Client: The target is an enzyme of heme biosynthesis from Cytophagales, possibly a single domain of it: MANLNRISQLLDYINEDPDDPFNFYALAIEYQQQDKNRAKEYFELLLERFPLYLPTYFHAAVCFIEWQEFAKAGQIYKKGITLAQQQGNQHAERELRNAYLNFQLEYED

The starting antibody Fv is: VH: EVQLVESGGGLVQPGGSLRLSCAASGYTFEDYAIHWVRQAPGKGLEWIGGINPYLDDTIFSPKFKGRFTISADTSKNTAYLQMNSLRAEDTAVYYCARRSPAFYTDYWGQGTLVTVSS VL: DIQMTQSPSSLSASVGDRVTITCRASSSEIIAFFHWYQQKPGKAPKLLIYSASKLASGVPSRFSGSRSGTDFTLTISSLQPEDFATYYCQQDFLPSTFGQGTKVEIK

Predicted complex (target, then binder):
Amino acid sequence: MANLNRISQLLDYINEDPDDPFNFYALAIEYQQQDKNRAKEYFELLLERFPLYLPTYFHAAVCFIEWQEFAKAGQIYKKGITLAQQQGNQHAERELRNAYLNFQLEYED
Amino acid sequence: EVQLVESGGGLVQPGGSLRLSCAASGYTFEDYAIHWVRQAPGKGLEWIGGINPYLDDTIFSPKFKGRFTISADTSKNTAYLQMNSLRAEDTAVYYCARRSPAFYTDYWGQGTLVTVSS
Amino acid sequence: DIQMTQSPSSLSASVGDRVTITCRASSSEIIAFFHWYQQKPGKAPKLLIYSASKLASGVPSRFSGSRSGTDFTLTISSLQPEDFATYYCQQDFLPSTFGQGTKVEIK
């Protein structure tokens, strides 16, 4: 079932505070379950406008894999790993490295 | 002070290629997207596409996909617009502009003129 | 893709007049993506209004923006000589699009 009230609430939050990437991220996650086109659009926006927002990278890579855009997904994983290192986020770095390894084994030669 | 300076415009034959440069200064280049906008003589503004220099990630208007490419060189604080298979209707002033994370374009270059004519 | 239909394409007005310019978006989920620019001949565009209604730094308070649904309005409350220019709306979702422009001319 679509989460229309949550989407509407997130759109209101975005219009009140468009500088906060969290609201765009939450919206992308919400759309991923019901409208994969919309989800991809918001992940692209996050990568383009909020490239230092680390939470984007894991889910954006998964999104592009679903669209069979494997070169871009690999790029996203690599940049996310670098960003996690720069931010000192060891948990996110480990999570992204594990995901990237599995991606390489499955989709790269 | 934030500055964007376009260069590389000029006269080119139909079917030719041209690369425009957008030299950025006064801010941390990787923190902001750069986009390209053009304006044909006497006409309105037309968005071409943009690049996030940190990710080297590009987004294009569907109209320009395949003929134009956008790149950036973070060591030179410069973005590029490569234009191929140019036509007369590509004659325009080409602007580069910096996009604020808050979704508006806060600084524009002065523009560089590209004329495509036989 | 979101189309922006701007009206009028031109208008003539006198110094002191109230001027309104309208831009209609074909759809819009987010007001934050909507902006207004001023452009004078031979110059790059200059941001006036961002996020539909927020005044850009250094822009006089006679400029204002508003929204009703997908209709966006730029208002100049008392036109000044330096306001004779062309005005563009923009929606900045992906792909970004501009309105056709409105040329404000001296009567």

Consultant: Every structure and binding effect here comes from computation, not measurement.

Client: I number each chain sequentially, marking heavy H: and light L:, with target residues unprefixed. Does H:N52D with H:F103H disrupt association?

Consultant: Yes, association is predicted to suffer. H:N52 hydrogen-bonds to the backbone of L47 and E48, while H:F103 rests against P18, F24, L45, R49 and F50. The mutant has no reliable pose. Aspartate may be repelled by E48, and histidine may suit that largely hydrophobic patch poorly.

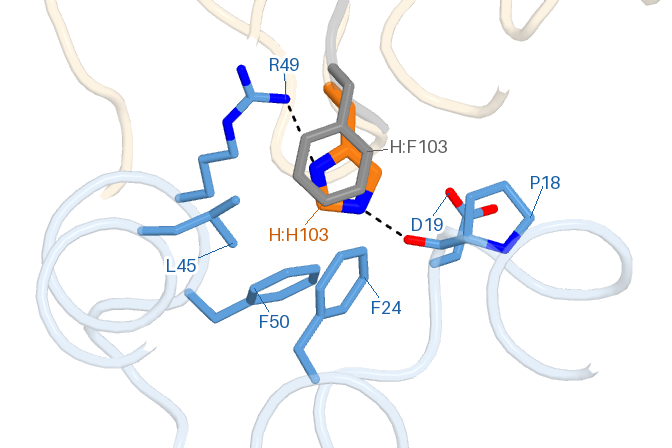
H:F103H near P18, F24, L45, R49 and F50, with the old side chain gray, the new one orange and target residues blue. These views use one predicted model apiece and draw its polar contacts as dashes; the discussion ignores those that don't recur across predictions.

Client: What is the expected effect of H:N52D with L:D92A?

Consultant: It is expected to diminish binding, and the placement is again uncertain. Alanine cannot keep the salt bridge from L:D92 to R49. Both mutants share H:N52D, which casts suspicion on it without isolating it.

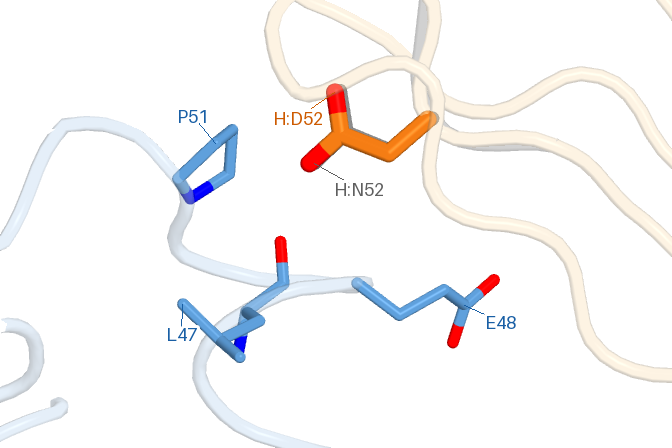
H:N52D near L47, E48 and P51, with the mutant laid onto the parent's pose.

Client: Do H:R99W and L:F93Y render the binder less effective?

Consultant: Yes, less effective in the prediction, with no dependable pose. Tryptophan gives up the salt bridge from H:R99 to E48, and tyrosine adds a hydroxyl where L:F93 lies against E41, Y42 and L45. Either could be responsible.

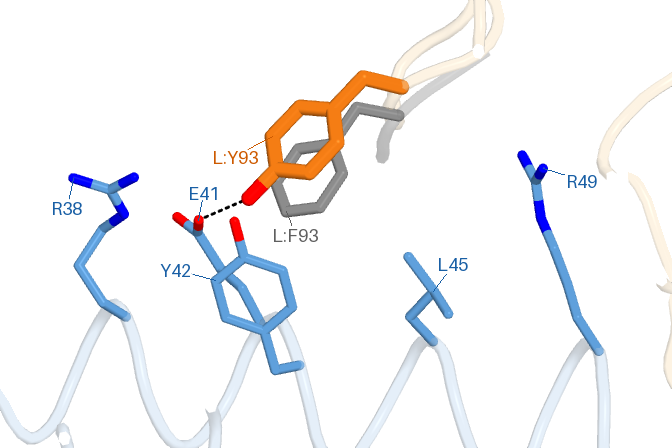
L:F93Y near E41, Y42 and L45.

Client: Does H:D31L with L:I31Y disrupt association?

Consultant: No, association is predicted to improve, so this becomes the parent. H:D31 only grazes L52, whereas leucine settles against it, a plausible hydrophobic gain. L:Y31 keeps isoleucine's packing and backbone hydrogen bond with N15, and L:E29 gains a backbone bond there too.

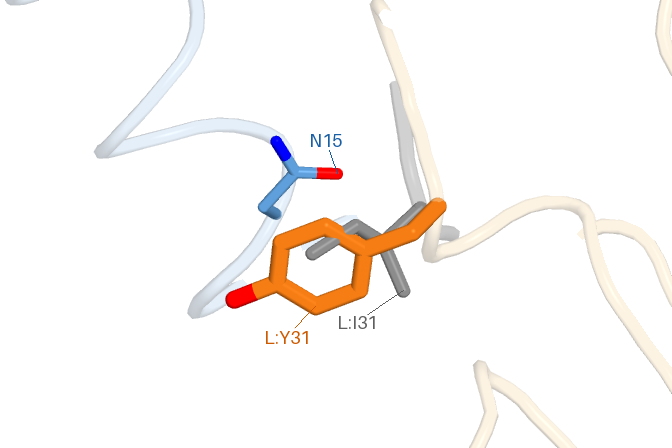
L:I31Y beside N15.

Client: What should I expect from L:S51D with L:F93Y?

Consultant: Much weaker predicted binding, with no trustworthy pose. L:S51 only skims P18, so its contacts explain little. L:F93Y appears in a second setback, hinting that the surface at Y42 and L45 prefers an unmodified ring.

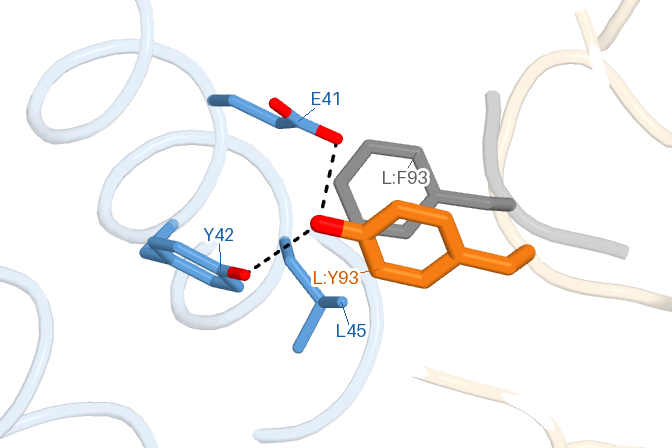
L:F93Y near E41, Y42 and L45.

Client: Do H:R99E and L:F33M make the binder less effective?

Consultant: Yes, far less effective by prediction, and the model cannot place it confidently. Glutamate would turn the salt bridge with E48 into repulsion, despite removing a positive charge near R49. Methionine also replaces the flat ring lying on F24 and L45.

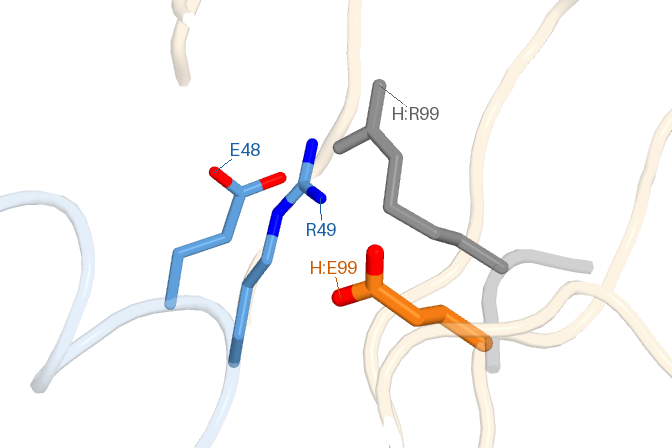
H:R99E near E48 and R49.

Client: Do H:Y54F, H:L55F and H:Y104R together disrupt association?

Consultant: No, modelled association is promoted, and all three carry forward. H:L55 packs against L47 and K79; phenylalanine also reaches Y57, K72, Q75 and I76. H:F54 stays on P51 and K79, losing one hydrogen bond to the latter's backbone. Neither residue at H:104 makes lasting contact. The broader packing at H:55 is a plausible cause, though it isn't isolated.

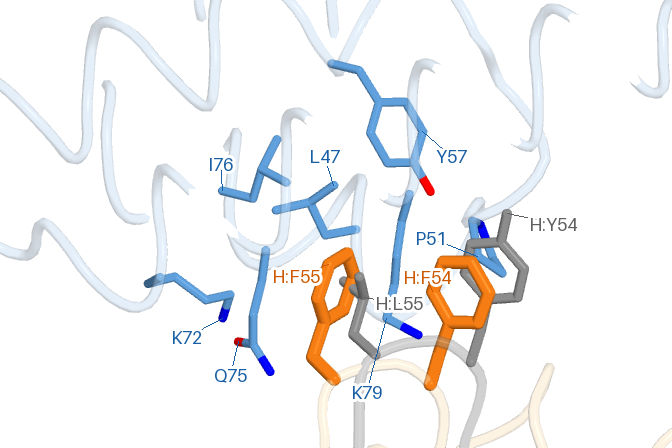
H:L55F and H:Y54F among L47, P51, Y57, K72, Q75, I76 and K79.

Client: What is the expected effect of H:F55K with H:F103S?

Consultant: Binding is expected to diminish. Lysine retains only L47 from the ring's pocket, perhaps because K72 and K79 repel it. Serine hydrogen-bonds to R49 but gives up packing on P18 and R49.

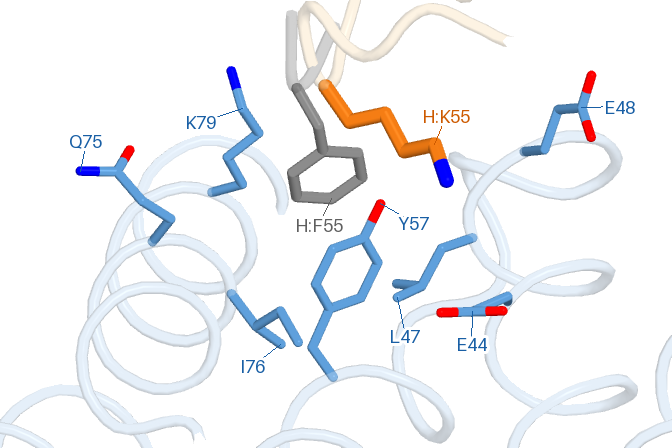
H:F55K near L47, Y57, Q75, I76 and K79.

Client: Do H:F55S and L:A32S render the binder less effective?

Consultant: Yes, predicted binding drops sharply, leaving no credible pose. Serine is probably too small and polar for the pocket at L47 and I76. The other substitution adds polarity where L:A32 meets P18.

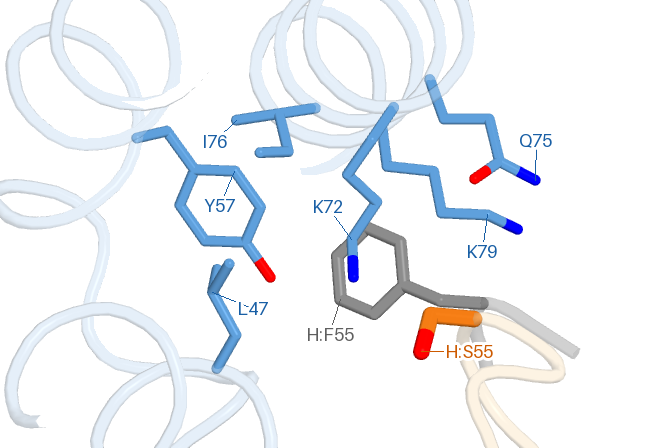
H:F55S near L47, Y57, I76 and K79, with the mutant laid onto the parent's pose.

Client: Does H:P101N disrupt association?

Consultant: No, it is predicted to promote association and joins the parent. Proline lies against F50, while asparagine touches and hydrogen-bonds to D19. Neighbouring H:A102 takes up F50 and bonds to R49 through its backbone, and H:I59 reaches E48. This lone substitution earns the credit, perhaps by letting the loop resettle.

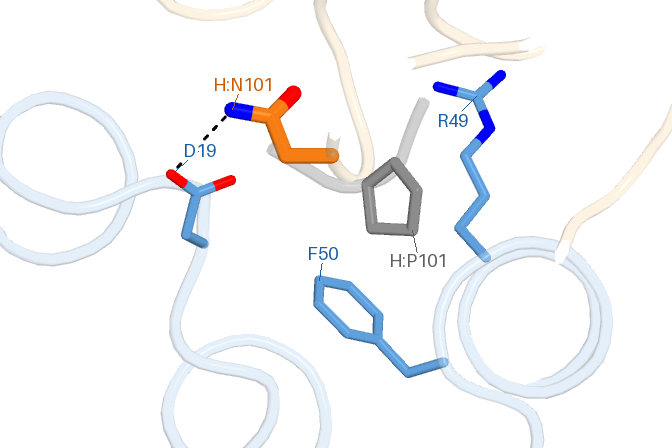
H:P101N near D19, R49 and F50.

Client: What is expected of L:E29D with L:P95K?

Consultant: They are expected to enhance binding, and both are kept. Their own contacts don't explain it: the shorter aspartate largely withdraws from L11, and neither residue at L:95 steadily touches the target. Elsewhere, H:H35 gains a hydrogen bond to E48 and H:N101 now bonds to the R49 backbone, while H:N52 loses its bond to the E48 backbone.

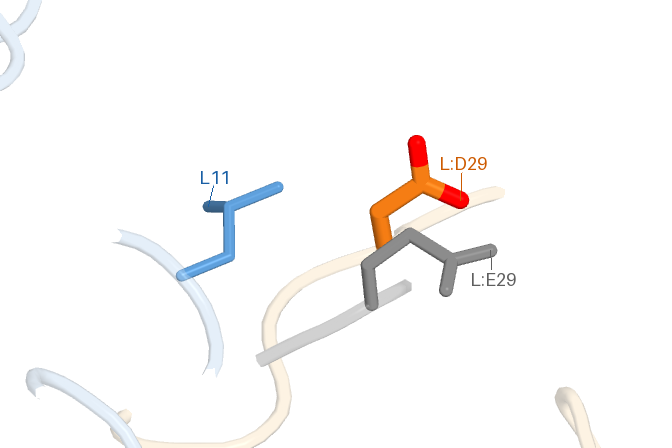
L:E29D beside L11.

Client: Do H:F55I and L:Y31S render the binder less effective?

Consultant: No, it is predicted to be about equally effective, so the parent stays. Isoleucine covers less of the pocket but holds L47 and K79. Serine keeps the backbone bond to N15 and trades packing for another hydrogen bond. Both may be tolerated, or their effects may cancel.

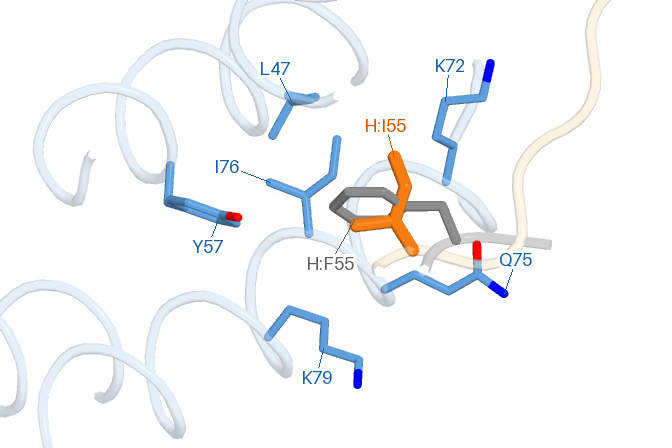
H:F55I near L47, Y57, I76 and K79.

Client: Do H:S100A, L:Y31L and L:F33I disrupt association?

Consultant: Yes, the predicted association weakens. L:L31 loses the hold on N15, and L:I33 keeps F24 but not L45 or R49. H:S100 has only a faint touch on R49 to lose. The H:R99 salt bridge to E48 also goes, suggesting a wider disturbance.

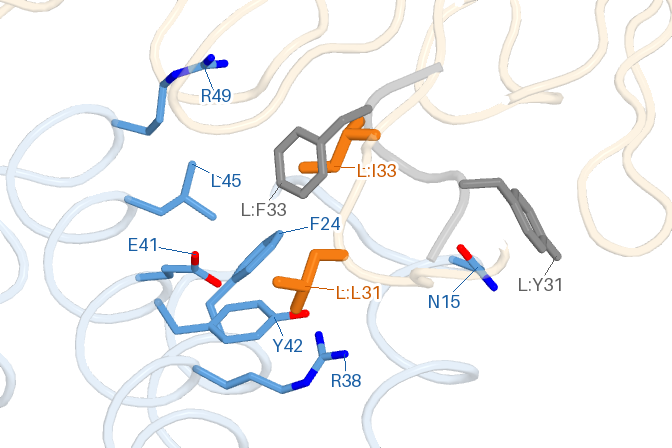
L:F33I and L:Y31L near N15, F24, Y42, L45 and R49.

Client: What is the expected effect of H:N101K with L:D92N?

Consultant: Essentially none is expected, and the parent is retained. Lysine loses asparagine's bond to the R49 backbone, only brushing R49 and F50. L:N92 replaces the salt bridge to R49 with a neutral hydrogen bond. A new backbone bond from H:S100 to R49 may compensate.

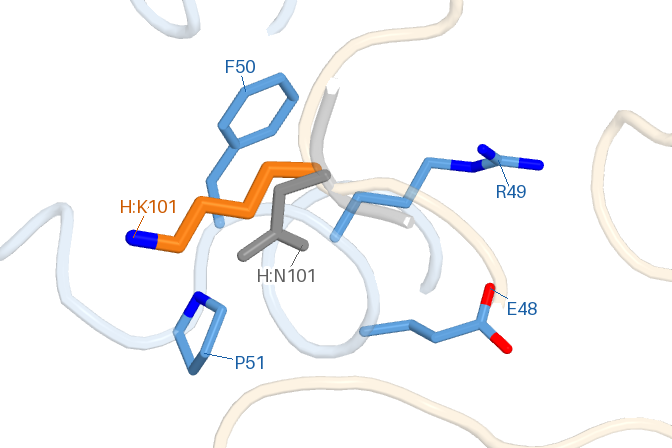
H:N101K near E48, R49 and F50.

Client: Do L:I30P and L:F33L make the binder less effective?

Consultant: Yes, less effective according to the model. Proline preserves the packing on L11 and I14, but leucine loses steady contact with F24, L45 and R49. That points toward the missing ring, though proline could also strain the loop.

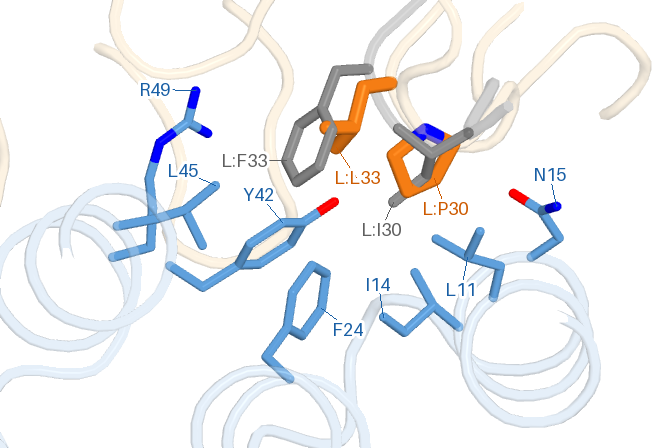
L:I30P and L:F33L near L11, I14, F24, L45 and R49.

Client: Does H:F54Q with L:Y31N disrupt association?

Consultant: Yes, disruption is predicted. Glutamine keeps K79 and gains a hydrogen bond to Y57, but leaves P51. L:N31 maintains both kinds of contact with N15. H:N101 also lets go of R49, and L:I30 of I14, so the new bond apparently doesn't repay the losses.

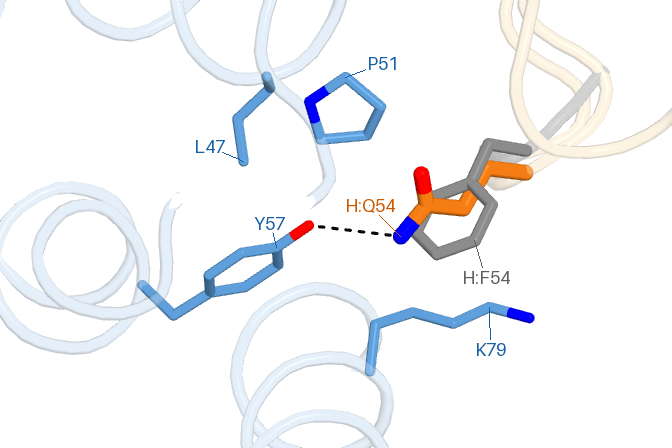
H:F54Q near P51, Y57 and K79.

Client: What is the expected effect of H:F55D with H:N101I?

Consultant: Binding is expected to fall greatly. Aspartate makes no lasting contact despite the nearby lysines, and H:F54 loses its backbone bond to K79. Isoleucine exchanges R49 for packing on F50. This fits a hydrophobic preference at H:55, though the second substitution may contribute.

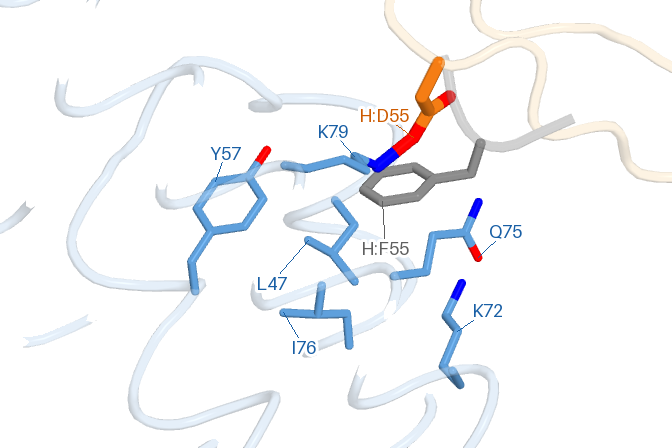
H:F55D near L47, K72, I76 and K79.

Client: Which design is best overall?

Consultant: The one carrying H:D31L, H:Y54F, H:L55F, H:P101N, H:Y104R, L:E29D, L:I31Y and L:P95K. It is predicted to bind far better than the start, with a confidently modelled interface.

Its sequence is: VH: EVQLVESGGGLVQPGGSLRLSCAASGYTFELYAIHWVRQAPGKGLEWIGGINPFFDDTIFSPKFKGRFTISADTSKNTAYLQMNSLRAEDTAVYYCARRSNAFRTDYWGQGTLVTVSS VL: DIQMTQSPSSLSASVGDRVTITCRASSSDIYAFFHWYQQKPGKAPKLLIYSASKLASGVPSRFSGSRSGTDFTLTISSLQPEDFATYYCQQDFLKSTFGQGTKVEIK

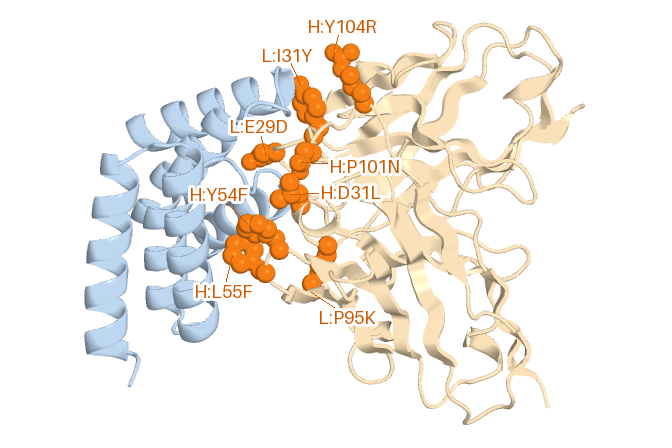
The final complex, with the target pale blue, the binder pale orange and side chains that differ from the start as orange spheres.

Client: What does this target want from a binder?

Consultant: The predictions favor hydrophobic packing around a polar centre at E48 and R49. On the heavy chain, that means leucine at H:31 against L52, an aromatic ring at H:54 on P51, and phenylalanine, or perhaps isoleucine, at H:55 against L47 and K79. They also favor phenylalanine at H:103 on P18, at L:33 on F24 and L45, and at L:93 on Y42 and L45.

At the centre, they favor arginine at H:99 pairing with E48, asparagine over proline at H:101, and a hydrogen-bonding partner for R49 at L:92, not necessarily charged. The backbone of L:31 holds N15 with several different side chains.

They disfavor polar or charged residues at H:55, acids at H:52 or H:99 beside E48, non-aromatic replacements at L:33 and tyrosine at L:93. Those warnings are inferences, since each comes from mutants with more than one substitution.